Target, a DinB superfamily protein from Chitinophaga: MESQLTNTPTLQLLPEFESIAAELFEVLSSFTEEDINTIPFEGSWTAGQVGEHIYKSASGISHSLQGEVKQTDRDPGQKIEAIRDVFLNFDLKFTSPEFIRPSELPHDKTLLLRCLKIIMEEIRQQAQTQDLTAICLQSVLPGFGDLTRLELNYFIIFHTQRHIHQLKKIKSYC

Starting design, a 65-residue minibinder: MKFGELFKIVAAYYQGEDPEKVIKKLEEAIKYLEENPEQLEYDLEYAKQALQEVKEGKKLKDDQI

Backbone model:
Amino acid sequence: MESQLTNTPTLQLLPEFESIAAELFEVLSSFTEEDINTIPFEGSWTAGQVGEHIYKSASGISHSLQGEVKQTDRDPGQKIEAIRDVFLNFDLKFTSPEFIRPSELPHDKTLLLRCLKIIMEEIRQQAQTQDLTAICLQSVLPGFGDLTRLELNYFIIFHTQRHIHQLKKIKSYC
Amino acid sequence: MKFGELFKIVAAYYQGEDPEKVIKKLEEAIKYLEENPEQLEYDLEYAKQALQEVKEGKKLKDDQI
Repeated sequence: MESQLTNTPTLQLLPEFESIAAELFEVLSSFTEEDINTIPFEGSWTAGQVGEHIYKSASGISHSLQGEVKQTDRDPGQKIEAIRDVFLNFDLKFTSPEFIRPSELPHDKTLLLRCLKIIMEEIRQQAQTQDLTAICLQSVLPGFGDLTRLELNYFIIFHTQRHIHQLKKIKSYC
Repeated sequence: MKFGELFKIVAAYYQGEDPEKVIKKLEEAIKYLEENPEQLEYDLEYAKQALQEVKEGKKLKDDQI
């Protein structure tokens, strides 16, 4: 029983998700109240803006994960590598969709961390209970066609990894 | 349309690809998406946003994905 649970896609996904969420929280917590709102160099987001962007993206994906689905016969992880290749290639530069771009208003560190903790826990709970092989009919991630819940969960991991890399760069200017 | 191609088209512009080539590729993507709307709602919005930004000559100084 326990060995089967540790080998399911949900169980392999969950350790990776939990590790990335913990690293995000640790890195963001390391910024002071002042530094979280400081532009580190011309043309950069602040760490607070990066956190808000992660929150908006995760919230959009969480909404998609709760939406209507359809069954598929394709490999539910078929597109994971393509998503990884885009988001973990730090040499690619592109703009985000407008609806997940952060505001220019100052960020309250405590509120930001609390909102991120809430949304990451919501997604973790969904991954434990949902059929990860089903295609989400209302995916908000452009450019990959239809996506399974499994693939959307891996998008959250890779997108968060990309922004942790960015946050560490921002931190080095503080 | 191949997986992740829309993002790669946009990234090519910010890596210095000829804007007119990128505009043509985005216009082709928009036409495809307009003909196939049911699963690609945000693809069309993103492609139209990207097309406008390329036409305006938008520059990036660092990652804002």

The site consisted mostly of target loops: D91 to R101, C136 to D146, and a short stretch around F41 and W45. Target helices added a hydrophobic patch at V86 and F87 and the basic side chains K79, R162 and K169. The binder met this surface with helices 1 and 3 and both ends of its chain. Structures and outcomes alike were computed, so a prediction decided each step, with no assay behind it. Every variant was made from the parent, the best design at that point, and only an improvement replaced it.

Step 1 paired E38→D with Y46→N. Binder E38 had no lasting contact, while Y46, in helix 3, hydrogen-bonded to the target T95 backbone and lay against P97 and P142. Predicted binding dropped. The variant could not be placed reliably, so its contacts were unknown. Loss of the tyrosine seemed the likelier cause, though the substitutions were not separated.

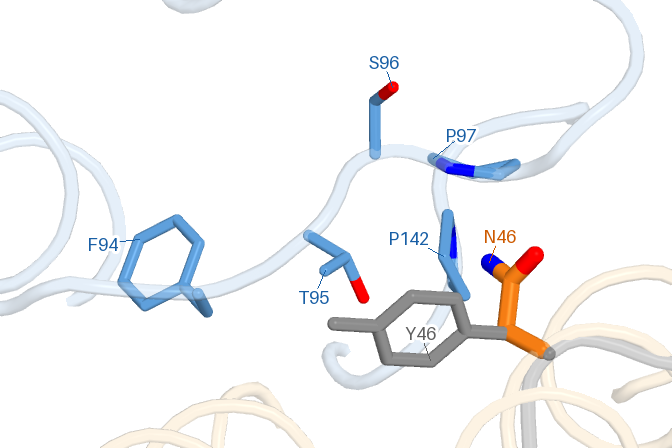
Y46→N laid onto the parent's pose near target T95, P97 and P142, with the old side chain gray, the new one orange and target residues blue. The close-ups each come from a single predicted structure, whose polar contacts are dashed; the text counts only contacts that most of the models share.

Step 2 combined L40→K and Y42→S. The binder's loop residue L40 only grazed target G145, and Y42, in helix 3, rested on target F99 and V140. The pair boosted predicted affinity and was carried forward. K40 hydrogen-bonded to target S139 and the backbones of L141 and G145, while S42 sat lightly against the same loop. The new polar contacts probably outweighed the lost aromatic packing, but neither substitution could be credited alone.

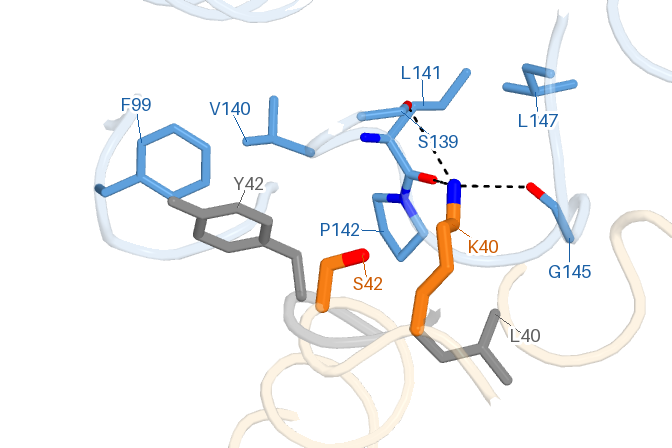
L40→K and Y42→S beside target F99, S139, V140, L141 and G145.

Step 3 was E53→S in helix 3, where the glutamate hydrogen-bonded to target T95 and formed a salt bridge with R101. According to the prediction, the variant bound worse than the parent. S53 made no stable contact, and binder Q49 and K58 lost contacts with target E98 and T95, respectively. Serine, short and uncharged, presumably could not engage either of the glutamate's partners.

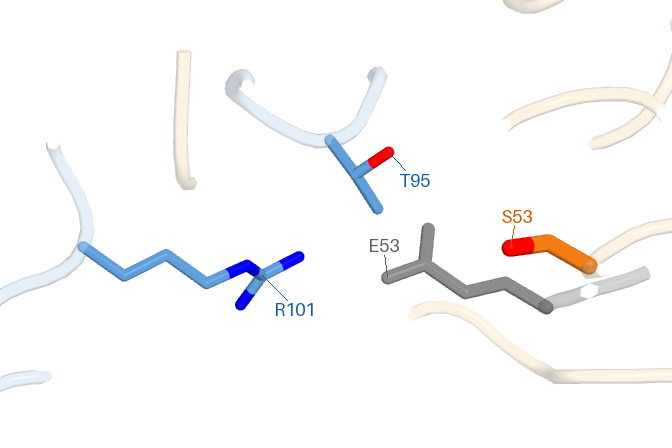
E53→S with target T95 and R101.

Step 4 introduced F3→D near the binder's N-terminus, where the ring lay against target K79 and F144. With this substitution, the modelled binder appeared to bind far more tightly, and it became the parent. D3 kept both contacts and added a salt bridge to K79. Pairing with the lysine's charge seemed to be worth more here than hydrophobic bulk.

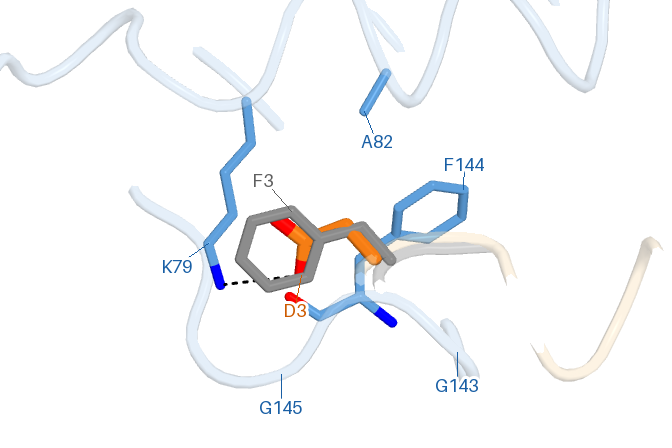
F3→D beside target K79 and F144.

Step 5 tried Q15→N with Y46→D. Q15, in helix 1, hydrogen-bonded to the target D91 backbone, and Y46 held target T95, P97 and P142. Binding fell sharply, per the model. N15 kept its bond and also touched target K93, but D46 retained only P142, and binder V10 and Y14 came away from target F94. The damage more plausibly came from position 46, where aspartate lacked the ring's reach and surface.

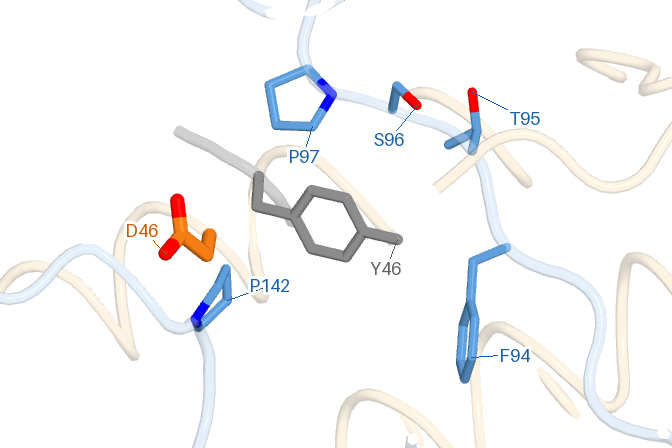
Y46→D among target T95, S96, P97 and P142.

Step 6 made D3→V and K61→R. D3 paired with target K79, and K61, in the binder's C-terminal tail, paired with target E42 and touched G43. The substitutions severely compromised predicted affinity. V3 lay against target A82 and F144, while R61 switched its salt bridge to target E104 and bonded to the S44 backbone. Step 4 pointed to the lost K79 pairing as a cause, although the arginine may have contributed.

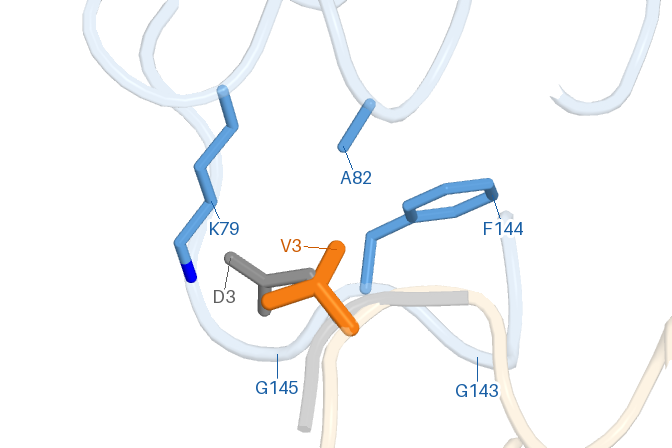
D3→V near target K79, A82 and F144.

Step 7 joined K8→M to D63→N. K8, in helix 1, brushed target V86; D63, in the tail, formed a salt bridge with target R162 and bonded through its backbone to Q166. The variant was predicted to bind about as well as the parent, which was retained. M8 reached target L92, and N63 kept the backbone bond without the salt bridge. Either both changes mattered little, or a gain offset a loss.

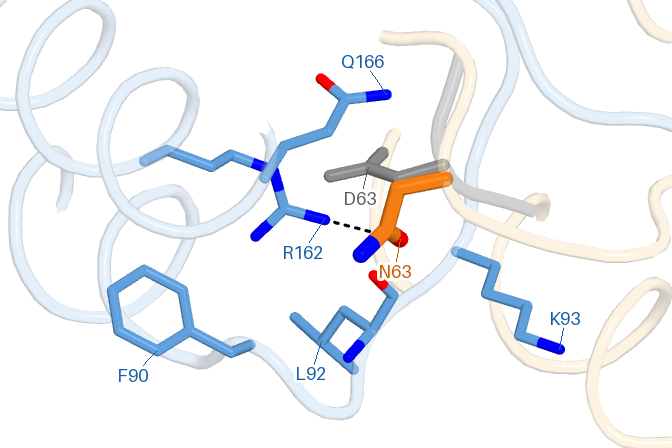
D63→N with target R162 and Q166.

Step 8 was Y46→F, removing the hydroxyl from the residue that bonded to the target T95 backbone and covered P97 and P142. With phenylalanine, the binder appeared to bind less tightly in the model. F46 touched only P142, and binder Q49 lost its bond to target E98. This single substitution suggested that a ring was not enough, and that the hydroxyl anchored it against the target loop.

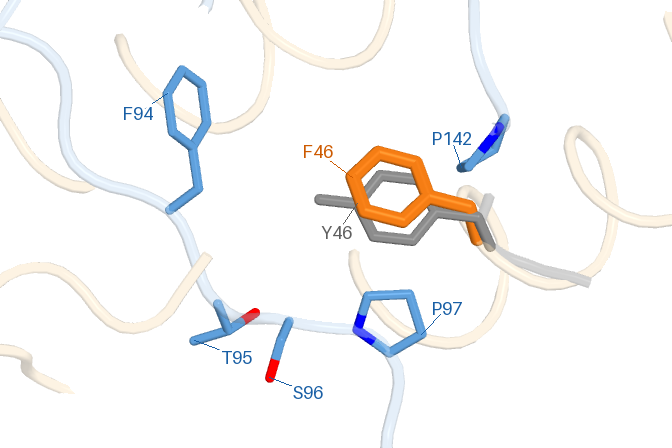
Y46→F beside target T95, P97 and P142.

Step 9 tried E5→P with D63→G. E5, at the start of helix 1, skimmed target G143, and D63 engaged target R162 and Q166. Computed binding dropped steeply. P5 remained marginal to the interface, and G63 kept only the backbone bond to Q166. Since losing the salt bridge had been tolerated in step 7, contacts alone did not explain the drop. Proline may have distorted the start of the helix, or glycine loosened the tail.

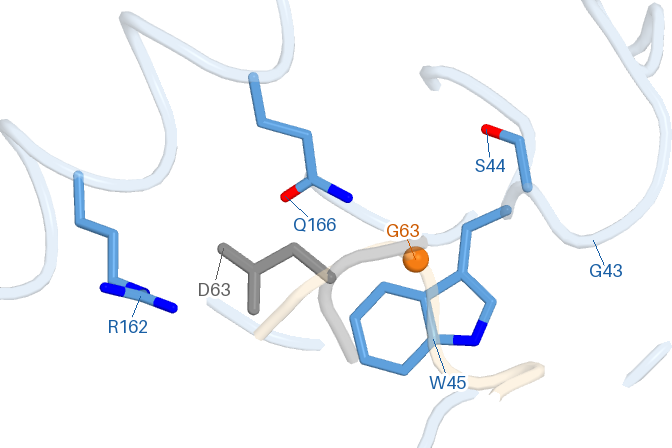
D63→G near target W45, R162 and Q166.

Step 10 combined K8→L and K61→P. K8 had minimal contact with target V86, while K61 lay on target E42 and G43, pairing with the former's charge. The substitutions raised predicted affinity, and both entered the parent. L8 settled on target L92, and P61 moved to target K93 and F94. Binder D62 shifted too, leaving target F41 and K169 for W45, T95 and R101. Added hydrophobic packing, the repositioned tail or both could have produced the gain.

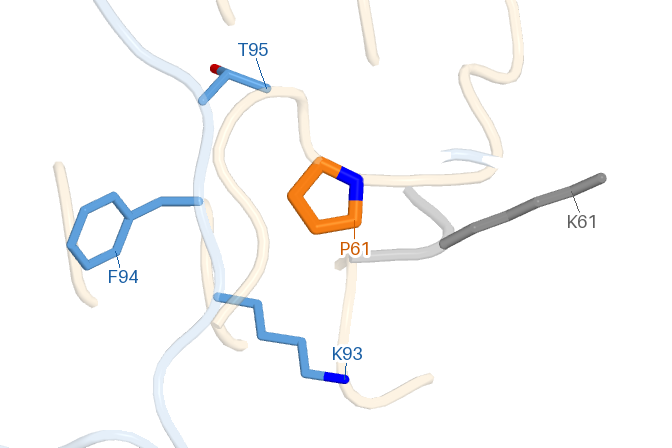
K61→P with target K93, F94 and T95, the old binder laid onto the new pose.

Step 11 was Q49→N in helix 3. The glutamine hydrogen-bonded to the backbones of target S96 and E98 and lay along P97. According to the prediction, this variant bound far worse than the parent. N49 lost those contacts and only grazed target R101. The amide was unchanged, so being one methylene shorter probably left it out of reach of the backbone.

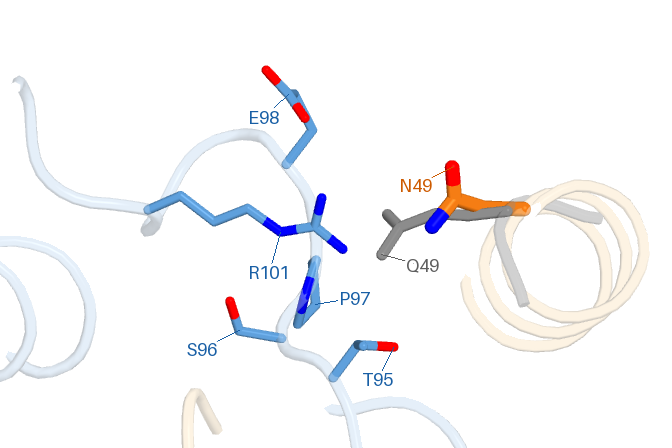
Q49→N beside target S96, P97, E98 and R101.

Step 12 placed I65→Y at the binder's C-terminus, where isoleucine touched target F90, R162, H165 and Q166. The modelled binder appeared to bind just as tightly, and the parent stayed. Y65 lay instead against target F87 and the stretch from F94 to P97. The chain end seemed able to trade one patch for another at little cost.

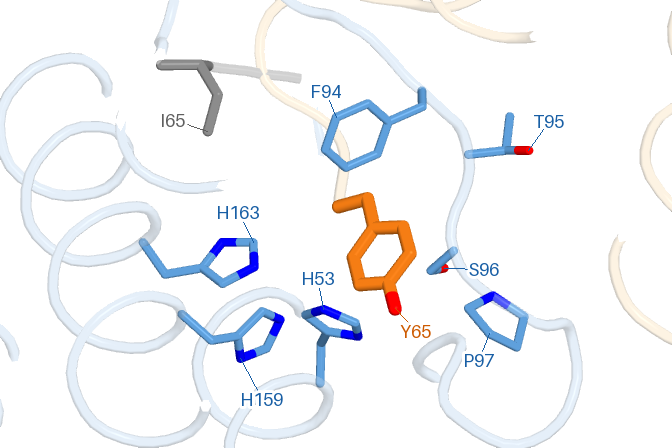
I65→Y near target F94, T95, S96 and P97, the old binder laid onto the new pose.

Step 13 tried G4→P with P61→K. Binder G4 made a backbone-to-backbone hydrogen bond with target G143, and P61 rested on target K93 and F94. Binding fell heavily, per the model. P4 touched target V86 and F144 but lost the bond, consistent with proline having no amide hydrogen. K61 returned to target E42 and G43, undoing part of step 10. Either change could have been responsible.

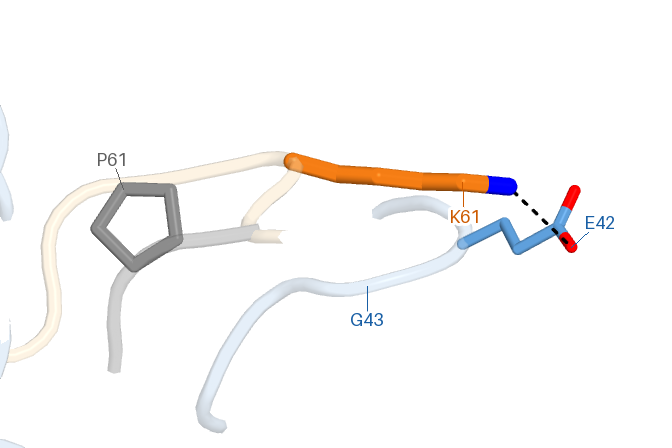
P61→K with target E42 and G43, the old binder laid onto the new pose.

Step 14 paired V10→I with E53→D. V10, in helix 1, sat on target F94, and E53 held target T95 and R101. The pair reduced predicted affinity. I10 still met F94, but D53 scarcely reached either partner, and binder P61 slipped off target K93 and F94. Together with step 3, this suggested that position 53 needed glutamate's length, although the bulkier isoleucine was not ruled out.

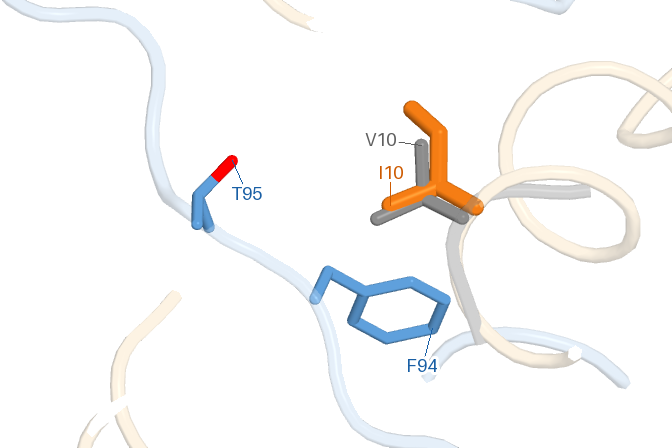
V10→I beside target F94 and T95.

Step 15 was Y14→E in helix 1, where the ring spanned target K93, F94 and T95. The variant was predicted to bind far worse than the parent. E14 touched only K93, without a salt bridge, and binder E53 and K58 lost their packing against target T95. The broad aromatic face probably supported the fit along this whole loop.

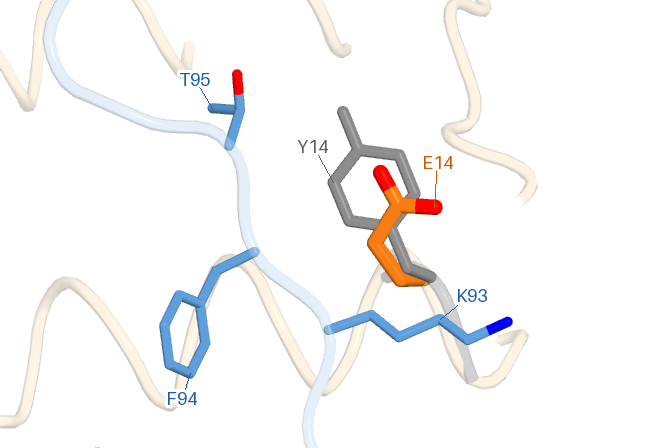
Y14→E with target K93, F94 and T95.

Step 16 made D3→P and E5→N. D3 engaged target K79 and F144, whereas E5 hardly met target G143. With these substitutions, the binder appeared to bind much less tightly in the prediction. P3 kept only F144, and N5 stayed peripheral. As in step 6, the lost salt bridge to K79 was the simplest explanation, though it was not isolated.

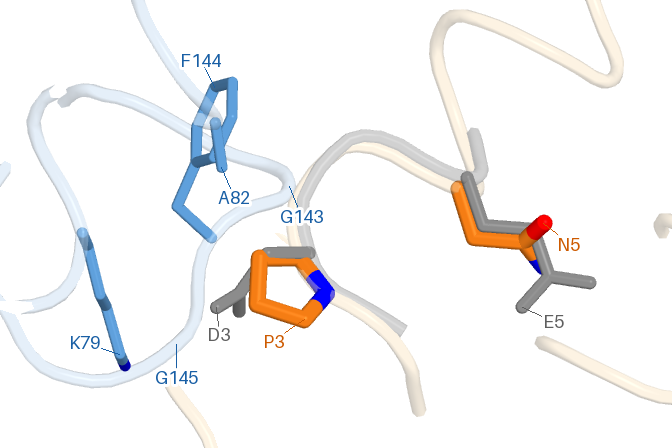
D3→P and E5→N near target K79, G143 and F144.

Step 17 tried E5→D with D43→N. E5 lay at the edge of target G143, while binder D43, in helix 3, bonded to that glycine's backbone and touched P142. Modelled binding dropped. D5 remained peripheral, and N43 kept the bond but lost the P142 contact. These small differences did not clearly account for the result.

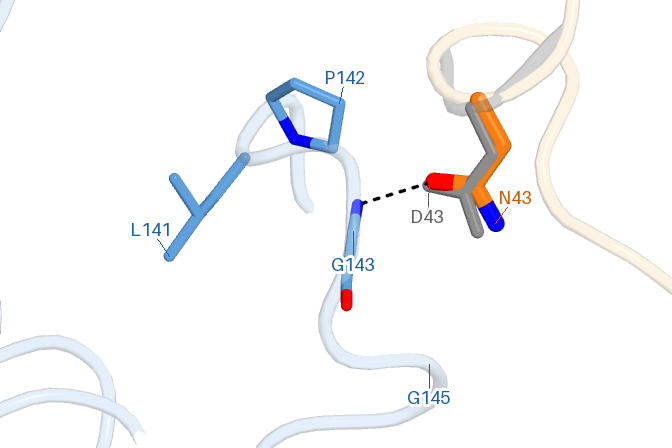
D43→N beside target P142 and G143.

Step 18 combined Q39→A and Q64→N, both in binder loops. Q39 had no persistent contact, and Q64 hydrogen-bonded to the target G43 backbone. The pair boosted predicted affinity and was kept. A39 made no steady contact either, and N64 only brushed target F41 to G43. Nearby, binder L60 gained packing on target G43, and binder D62 gained a backbone bond to target Q166 while losing its salt bridge to R101. The tail may have settled more favorably, but the contacts gave no clear reason.

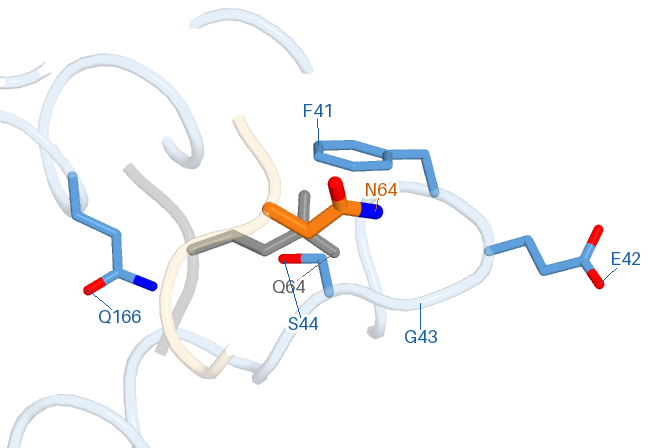
Q64→N near target F41, E42, G43 and Q166.

The best design came from step 18 and was predicted to bind far better than the start, with a confidently modelled interface. It carried F3→D, K8→L, Q39→A, L40→K, Y42→S, K61→P and Q64→N.

Final sequence: MKDGELFLIVAAYYQGEDPEKVIKKLEEAIKYLEENPEAKESDLEYAKQALQEVKEGKKLPDDNI

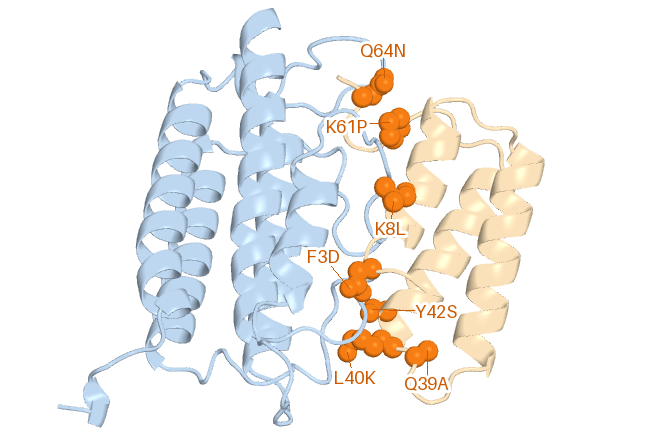
The final complex, with the target pale blue, the binder pale orange and side chains that differ from the start as orange spheres.

Overall, the predictions favored a binder that gripped both main target loops. On helix 3, this meant side chains long enough to hydrogen-bond to the target's T95 to E98 stretch: tyrosine at 46, glutamine at 49 and glutamate at 53, which also paired with target R101. On helix 1, it meant an aromatic Y14, with F7, L8, V10 and A11 covering the hydrophobic surface around target L92 and F94. An aspartate at 3 suited target K79, while binder G4, K40, S42 and D43 bonded to the backbone of the target loop from L137 to G143.

The tail was more adaptable, accepting isoleucine or tyrosine at 65; proline at 61 was favored, though only tested alongside other substitutions. The predictions argued against shortening positions 46, 49 or 53, removing the Y46 hydroxyl, replacing the Y14 ring with an acid, or leaving position 3 nonpolar. Prolines at 3 to 5 also looked best avoided, on the weaker evidence of paired substitutions.